Mutating an antibody Fv against an Entamoeba histidine triad protein

The target is the histidine triad nucleotide-binding protein of Entamoeba histolytica.

Target sequence, whose residues carry no prefix: MADSCIFCKIAQKQIPSTIVYEDDEIFAFKDINPIAPIHILVIPKQHIASLNEITEENEAFIGKVLYKVSLIGKKECPEGYRVVNNIGEDAGQTVKHIHFHILGGKKLAWDKL

Starting Fv, numbered sequentially along its heavy (H:) and light (L:) chains: VH: QVQLQESGPGLVKPSETLSLTCTVSGFPVGSGHWHWVRQAPGKGLEWLGVILRGGDTYYNTPFTSRLTISVDTSKNQFSLKLSSVTAADTAVYYCARLRTKTGTHWGQGTLVTVSS VL: EIVLTQSPDFQSVTPKEKVTITCRASQSVTKLLHWYQQKPDQSPKLLIKHATTLESGIPSRFSGSGSGTDFTLTINSLEAEDAATYYCQQGFSVRSTFGQGTKLEIK

Co-folded model of the target and the binder:
């Protein structure tokens, strides 16, 4: 639920974060436990639990989110970046609010799937 | 042109299962997202749930334990089952496609009365 | 759950007057807010999609505005045929919701 969602609280600035980018629809902040030299989380301000909740009605909204991910990724990681979105328990999703990881600032191993 | 038609019994006894079918014409049922909406007499529209392309279902919270929506691609139909009904479940039931890009499509509605 | 709250619940209106109906969402739905008209014994009819876009075949006296959480449906010179119940509906969440409805009567 939105009131109990830690990422909703971060986007509303009720919980402190190191902000990378913000507009009316998108909030981007540094991960507090980075796994690469650049590790940014990009979230919609609106609460959507995962990509499984994208429908034929809201599909254009997620496209806007991904466009902003690309702008942030290009600016922060000009040598390249990996975008990761985890869905469900097997993929390691612990917060049920869509978030895209931007990972970069070093060569990233592909064989750690 | 997408067309939707509800069918099923108009009278259901308390504690039994309400079962309705929506026949879809002009579009493959397996390629869309399909909704059920109801309206109790004199009341507003109440969204019940959706089955997405691929079979995932999402239900309005009060109905998660009683509601099942399913698809039958061989008959080009989708269905609603609502278990353990009471008089509060008396309503007109609509099947719908709520894709606004092409306009929304609604069945004509079918009244289901829950009565002894 | 995204709650949509309409205002007013009921309004009796003289023909030719301007009517304003509001819908407030408990959280942002972007512009994925739609307006329906329902007459007795009929299925809901889409009037306005994506907050502001008039559906094909709907008279131009109907208009919509808003984004995020606050939305308005306006009927600019009410006609007798506009007596109906009006609903807002959000399509942003996979769990869609409807407002409680606004009944308009002609007097």
């Amino acid at each position: 639920m939105a009131d109990s969602c830690i990422f909703c609280k971060i986007a509303q600035k009720q919980i402190p974060s190191t902000i990378v980018y913000e507009d009316d629809e998108i909030f981007a902040f540094k991960d507090i436990n980075p796994i690469a030299p650049i590790h940014i989380l990009v979230i919609p301000k609106q609460h959507i639990a995962s990509l499984n909740e994208i429908t034929e009605e809201n599909e254009a909204f997620i496209g806007k989110v991904l466009y902003k991910v690309s702008l942030i990724g290009k600016k922060e990681c000009p040598e390249g970046y990996r975008v990761v979105n985890n869905i469900g328990e097997d993929a390691g999703q612990t917060v049920k609010h869509i978030h895209f990881h931007i990972l970069g600032g070093k060569k990233l191993a592909w064989d750690k799937l | 042109q997408v067309q939707l038609q509800e069918s099923g019994p108009g009278l259901v006894k308390p504690s039994e299962t309400l079962s309705l079918t929506c026949t879809v014409s002009g579009f493959p049922v397996g390629s869309g997202h399909w909704h059920w909406v109801r309206q109790a007499p004199g009341k507003g529209l109440e969204w019940l749930g959706v089955i997405l392309r691929g079979g995932d279902t999402y239900y309005n919270t009060p109905f998660t334990s009683r509601l099942t929506i399913s698809v039958d691609t061989s008959k080009n139909q989708f269905s609603l089952k609502l278990s353990s009904v009471t008089a509060a479940d008396t309503a007109v039931y609509y099947c719908a496609r709520l894709r606004t890009k092409t306009g929304t499509h609604w069945g004509q509605g079918t009244l289901v009365t829950v009565s002894s | 759950e995204i709650v949509l709250t309409q205002s007013p619940d009921f309004q009796s209106v003289t023909p030719k007057e301007k009517v304003t109906i509001t819908c407030r969402a408990s959280q942002s739905v972007t512009k994925l807010l739609h307006w329906y008209q329902q007459k007795p014994d009929q299925s809901p009819k889409l009037l306005i999609k994506h907050a502001t876009t008039l559906e094909s075949g709907i008279p131009s006296r109907f208009s919509g505005s808003g984004s995020g959480t606050d939305f308005t449906l306006t009927i600019n010179s009410l006609e007798a045929e506009d007596a109906a119940t009006y609903y807002c509906q959000q399509g942003f969440s996979v769990r869609s919701t409807f407002g409680q409805g606004t009944k308009l009567e002609i007097k």

All structures and outcomes here are computed predictions, and none is confirmed by experiment.

Trial 1 makes H:Leu98→Asn, and predicted binding is probably reduced. In CDR-H3, the leucine only grazes Glu57, whereas the asparagine hydrogen-bonds to it. However, H:Thr100 loses a hydrogen bond to the same glutamate, H:Lys101 loses its salt bridge with Glu59, and L:Ser28 loses its hydrogen bond to Gln46. The new bond may not repay what it disturbs, and the starting design stays.

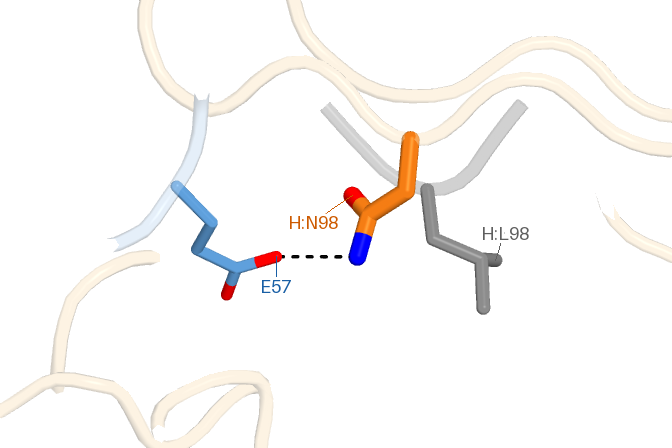
H:Leu98→Asn beside Glu57, with the old side chain gray, the new one orange and the target blue. Each close-up shows one of several predicted models, with close polar atoms joined by dashes; only those that persist from model to model count as bonds in the text.

Trial 2, H:Arg99→Ser, outperforms the starting design in silico. This CDR-H3 arginine lies against Glu56 and forms a salt bridge with it, while the serine hydrogen-bonds to Glu57. Meanwhile H:His33 and H:Lys101 gain hydrogen bonds to Glu56, although L:His34 lets go of Glu57 and L:Val94 of Thr55. A smaller side chain may let its neighbors settle closer to the target. This becomes the best design so far.

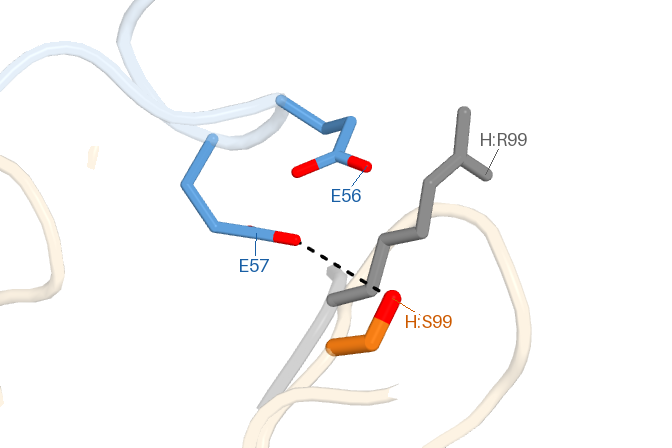
H:Arg99→Ser with the target's Glu56 and Glu57.

Trial 3 combines H:Ser99→Tyr/L:Ser28→Gln/L:Leu32→Asn/L:Phe92→Ser, and predicted affinity decreases sharply. No reliable complex emerges, so only the old contacts offer clues. L:Phe92 in CDR-L3 rests against Gln46, Ile48 and Phe61, a partly hydrophobic patch that serine could hardly cover. The other mutations alter residues touching Glu57, Gln46 and Asn58, so the blame may be shared. None is kept.

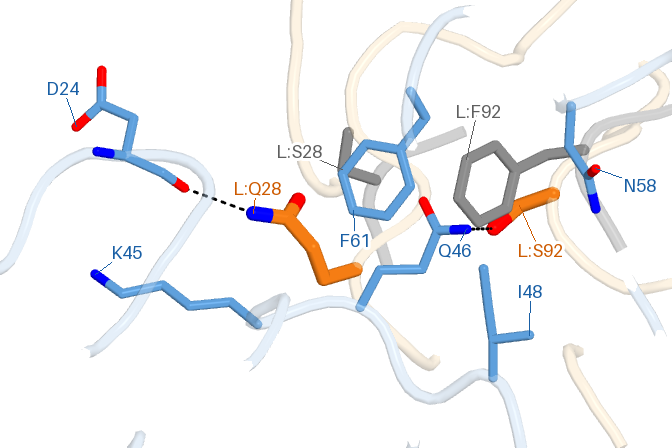
L:Phe92→Ser/L:Ser28→Gln among target residues including Gln46, Ile48, Asn58 and Phe61.

In trial 4, H:Tyr58→Ala/L:Phe92→Tyr/L:Val94→Asn/L:Arg95→Ile is predicted to diminish binding greatly, and is discarded. In the best design so far, H:Tyr58 and L:Val94 lean on Glu53 while L:Arg95 pairs with its charge. The mutant cannot be placed with confidence, but removing a ring, a nonpolar contact and a positive charge from around one glutamate is a plausible cause.

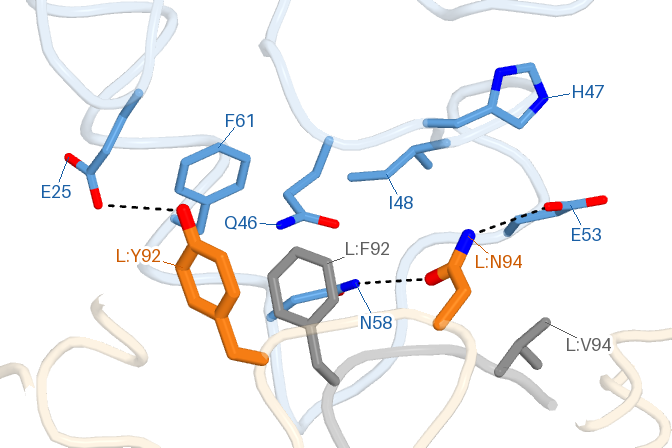
L:Phe92→Tyr/L:Val94→Asn with target residues including Gln46, Ile48, Glu53 and Phe61.

Trial 5 introduces H:Gly30→Ser/H:Arg53→Pro, and computed binding goes up. Neither glycine nor serine at the CDR-H1 site steadily touches the target, and the proline in CDR-H2 gives up the arginine's salt bridge with Glu56. Elsewhere, H:His33 gains a hydrogen bond to the Glu56 backbone, and packing shifts from H:Leu52 and H:Lys101 to H:Thr100 and L:Val94. Both mutations restrict backbone freedom and might steady the loops, but the contacts do not clearly explain the gain. The pair is carried forward.

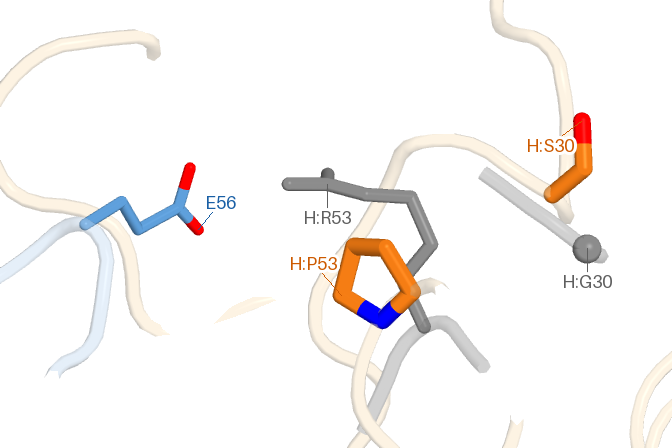
H:Gly30→Ser/H:Arg53→Pro shown with the target's Glu56.

Trial 6, H:Arg97→His/H:Leu98→His/L:Gln27→Leu/L:Phe92→Ser, underperforms by a wide margin in silico and is dropped. Its binding geometry is uncertain. H:Leu98 and L:Gln27 have only marginal contacts to lose, but a mostly neutral histidine is unlikely to preserve the salt bridge from H:Arg97 to Glu56. The ring of L:Phe92 also disappears again, though its share of the loss cannot be separated out.

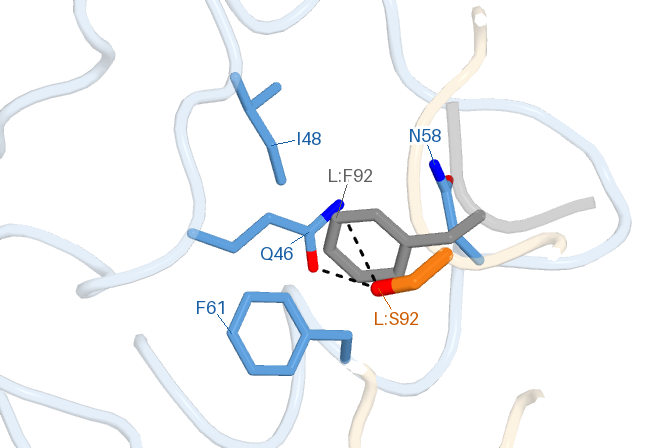
L:Phe92→Ser facing the target's Gln46, Ile48, Asn58 and Phe61.

With H:Ser99→Arg/L:Val94→Leu in trial 7, predicted binding is strongly reduced, and no dependable structure results. The first mutation undoes the favorable change of trial 2. The second puts a longer side chain where valine already fits against Glu53 and Thr55, possibly crowding them. Either or both could be responsible, and neither is retained.

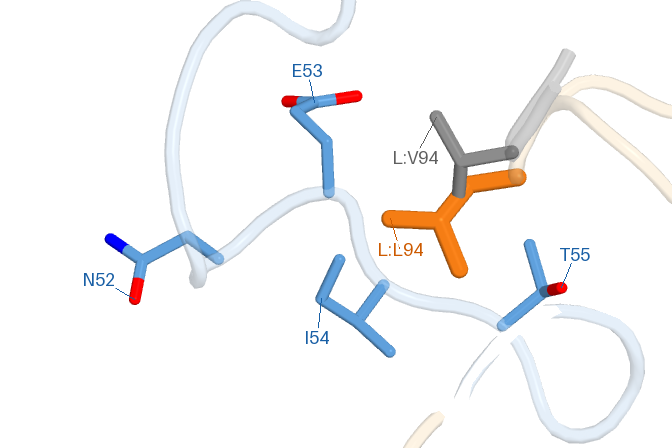
L:Val94→Leu beside the target's Asn52, Glu53, Ile54 and Thr55.

Trial 8 makes H:Thr102→Arg, leaving predicted binding essentially unchanged. The CDR-H3 threonine only brushes Glu56, whereas arginine reaches it to form a salt bridge. Glu56 already pairs with H:Arg97, so another positive charge may add too little to offset the cost of ordering a long side chain. Threonine stays.

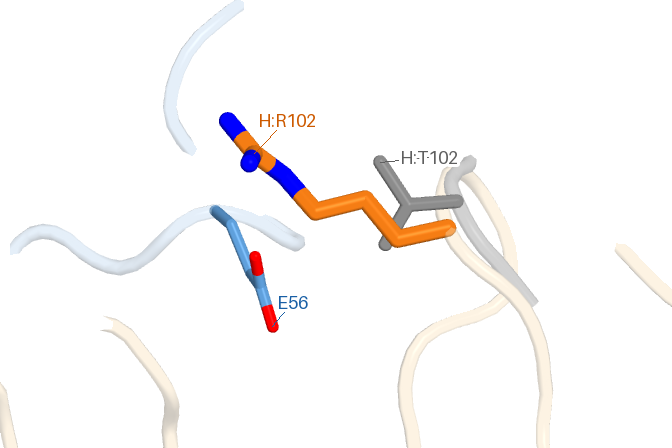
H:Thr102→Arg near the target's Glu56.

Trial 9 brings L:Ser28→Thr/L:Gly91→Asn/L:Phe92→Tyr/L:Arg95→Tyr, and computed binding goes down steeply. L:Thr28 rests on Gln46, L:Asn91 hydrogen-bonds to Glu57, and L:Tyr92 keeps the phenylalanine's contacts. L:Tyr95, however, scarcely reaches Glu53, and the salt bridge there is gone. That loss is a reasonable suspect, although H:His33, H:Thr100 and L:Thr30 also shed contacts. The set is rejected.

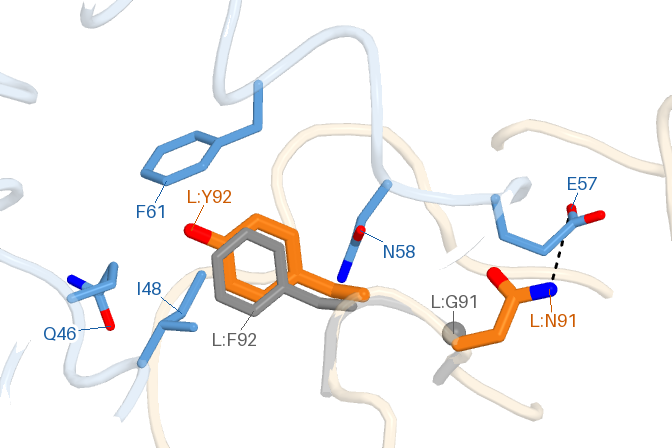
L:Phe92→Tyr/L:Gly91→Asn with the target's Gln46, Ile48, Glu57, Asn58 and Phe61.

In trial 10, H:His33→Asp performs about the same in silico as the best design so far. The CDR-H1 histidine lies against Thr55 and Glu56 and hydrogen-bonds to the Glu56 backbone. Aspartate keeps that bond but leaves Thr55 and brings a negative charge close to Glu56. New contacts, including those from H:Ser99 to Glu56 and L:His34 to Glu57, may offset the repulsion. The mutation is not adopted here.

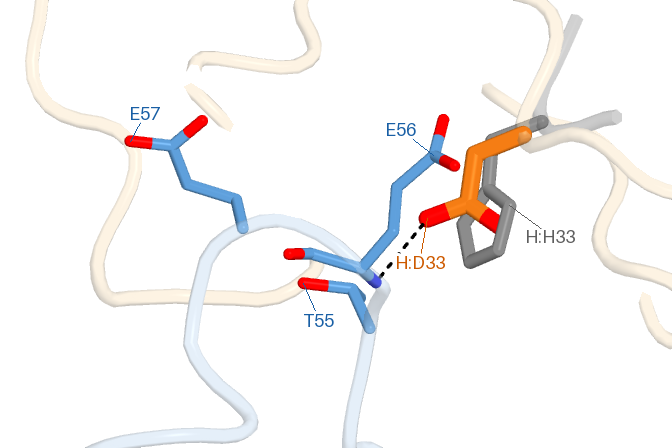
H:His33→Asp beside the target's Thr55, Glu56 and Glu57.

Trial 11 pairs H:His33→Lys/H:Lys101→His, and predicted affinity decreases greatly. The complex is too uncertain to read. Histidine probably cannot replace H:Lys101 in its salt bridge with Glu59, and H:Lys33 may not fit where the flat ring sits, despite a charge that complements this acidic surface. Both are discarded.

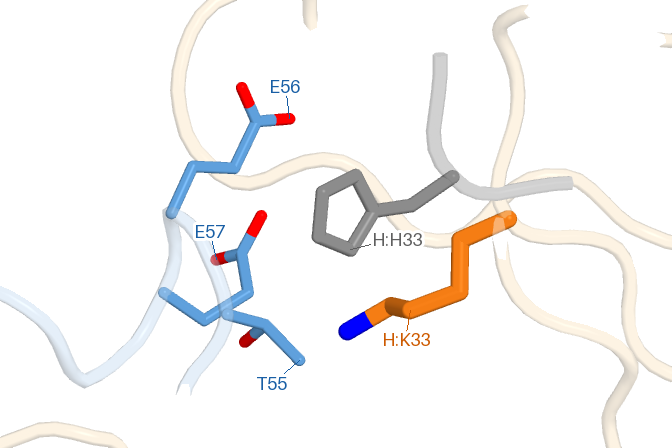
H:His33→Lys beside the target's Thr55, Glu56 and Glu57.

Trial 12, H:Tyr58→His, is predicted to diminish binding slightly. This CDR-H2 position still hydrogen-bonds to the Asn52 backbone but no longer lies against Glu53. With no other contact changing, the larger ring appears to contribute modestly through packing, and tyrosine remains.

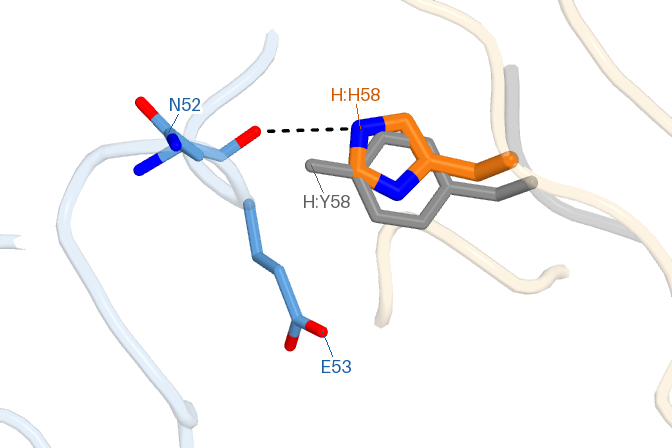
H:Tyr58→His with the target's Asn52 and Glu53.

After L:Thr30→His in trial 13, computed binding holds about level. The CDR-L1 threonine touches Phe61, and histidine keeps that contact while reaching Glu25 and hydrogen-bonding to Gln46. Other small gains appear, but L:Phe92 slips off Ile48, H:Thr100 loses packing on Glu57, and H:His33 loses its bond to the Glu56 backbone. Gains and losses seem to cancel, and the best design so far stands.

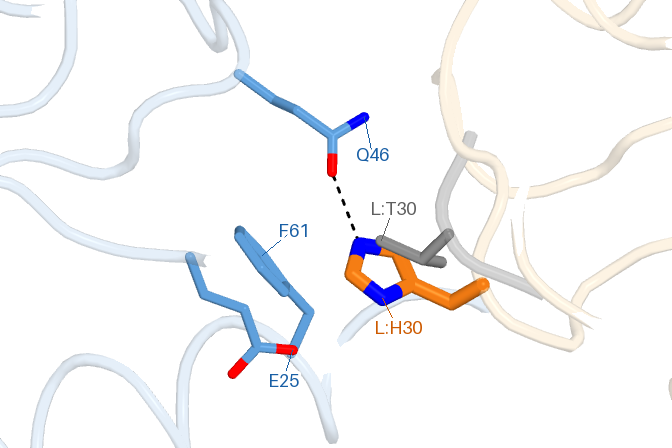
L:Thr30→His among the target's Glu25, Gln46 and Phe61.

Trial 14 combines H:His33→Asp/H:Pro53→Arg/L:Thr30→His/L:Gly91→Ser, and predicted affinity increases. H:Arg53 restores a salt bridge to Glu56, perhaps easing the repulsion between that glutamate and H:Asp33. In CDR-L3, L:Ser91 hydrogen-bonds to and rests against Glu57, which glycine hardly reaches. L:His30, L:Gln27 and the L:Ser28 backbone all hydrogen-bond to Gln46. Since H:Asp33 and L:His30 each make little difference alone, the gain may come from the other two mutations or from the combination. All four are kept.

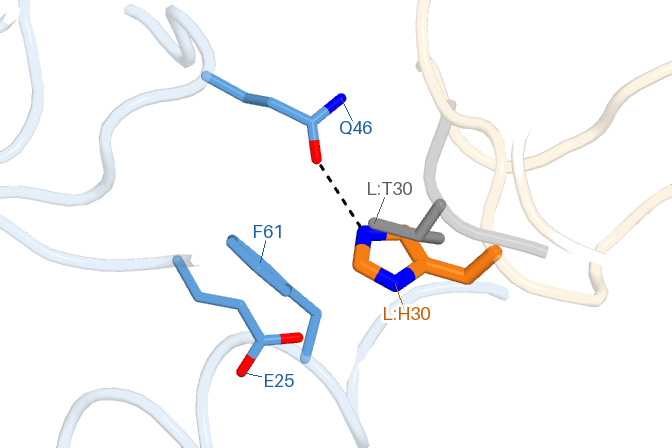
L:Thr30→His in trial 14, with the target's Glu25, Gln46 and Phe61.

The trial 14 design is the best overall and far outperforms the start in silico, although its predicted interface is only moderately confident. Its net mutations are H:Gly30→Ser/H:His33→Asp/H:Arg99→Ser/L:Thr30→His/L:Gly91→Ser.

Final design: VH: QVQLQESGPGLVKPSETLSLTCTVSGFPVSSGDWHWVRQAPGKGLEWLGVILRGGDTYYNTPFTSRLTISVDTSKNQFSLKLSSVTAADTAVYYCARLSTKTGTHWGQGTLVTVSS VL: EIVLTQSPDFQSVTPKEKVTITCRASQSVHKLLHWYQQKPDQSPKLLIKHATTLESGIPSRFSGSGSGTDFTLTINSLEAEDAATYYCQQSFSVRSTFGQGTKLEIK

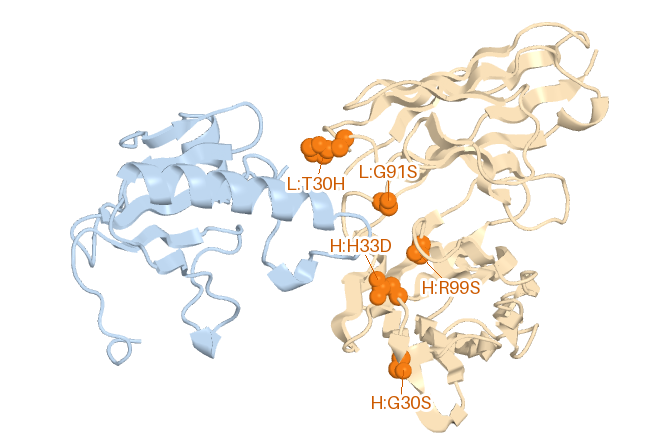
The whole final complex, with the target pale blue, the binder pale orange and side chains that differ from the start as orange spheres.

The predictions favor a binder that meets this target's acidic stretch with well-placed positive charges: L:Arg95 at Glu53, H:Lys101 at Glu59 and, in the final context, H:Arg53 at Glu56. Small hydroxyl side chains, as in H:Ser99, H:Thr100 and L:Ser91, suit the space around Glu56 and Glu57. Aromatic rings supply packing, H:Tyr58 against Glu53 and L:Phe92 against Gln46 and Phe61, while compact L:Val94 fits beside Thr55 and polar CDR-L1 residues bond to Gln46.

The predictions do not reward positive charge for its own sake, since H:Arg102 adds nothing evident and H:Arg99 does worse than serine. They also argue against shrinking H:Tyr58 or L:Phe92, enlarging L:Val94, or removing the charge of L:Arg95, H:Arg97 or H:Lys101, though of these positions only H:Tyr58 is tested alone.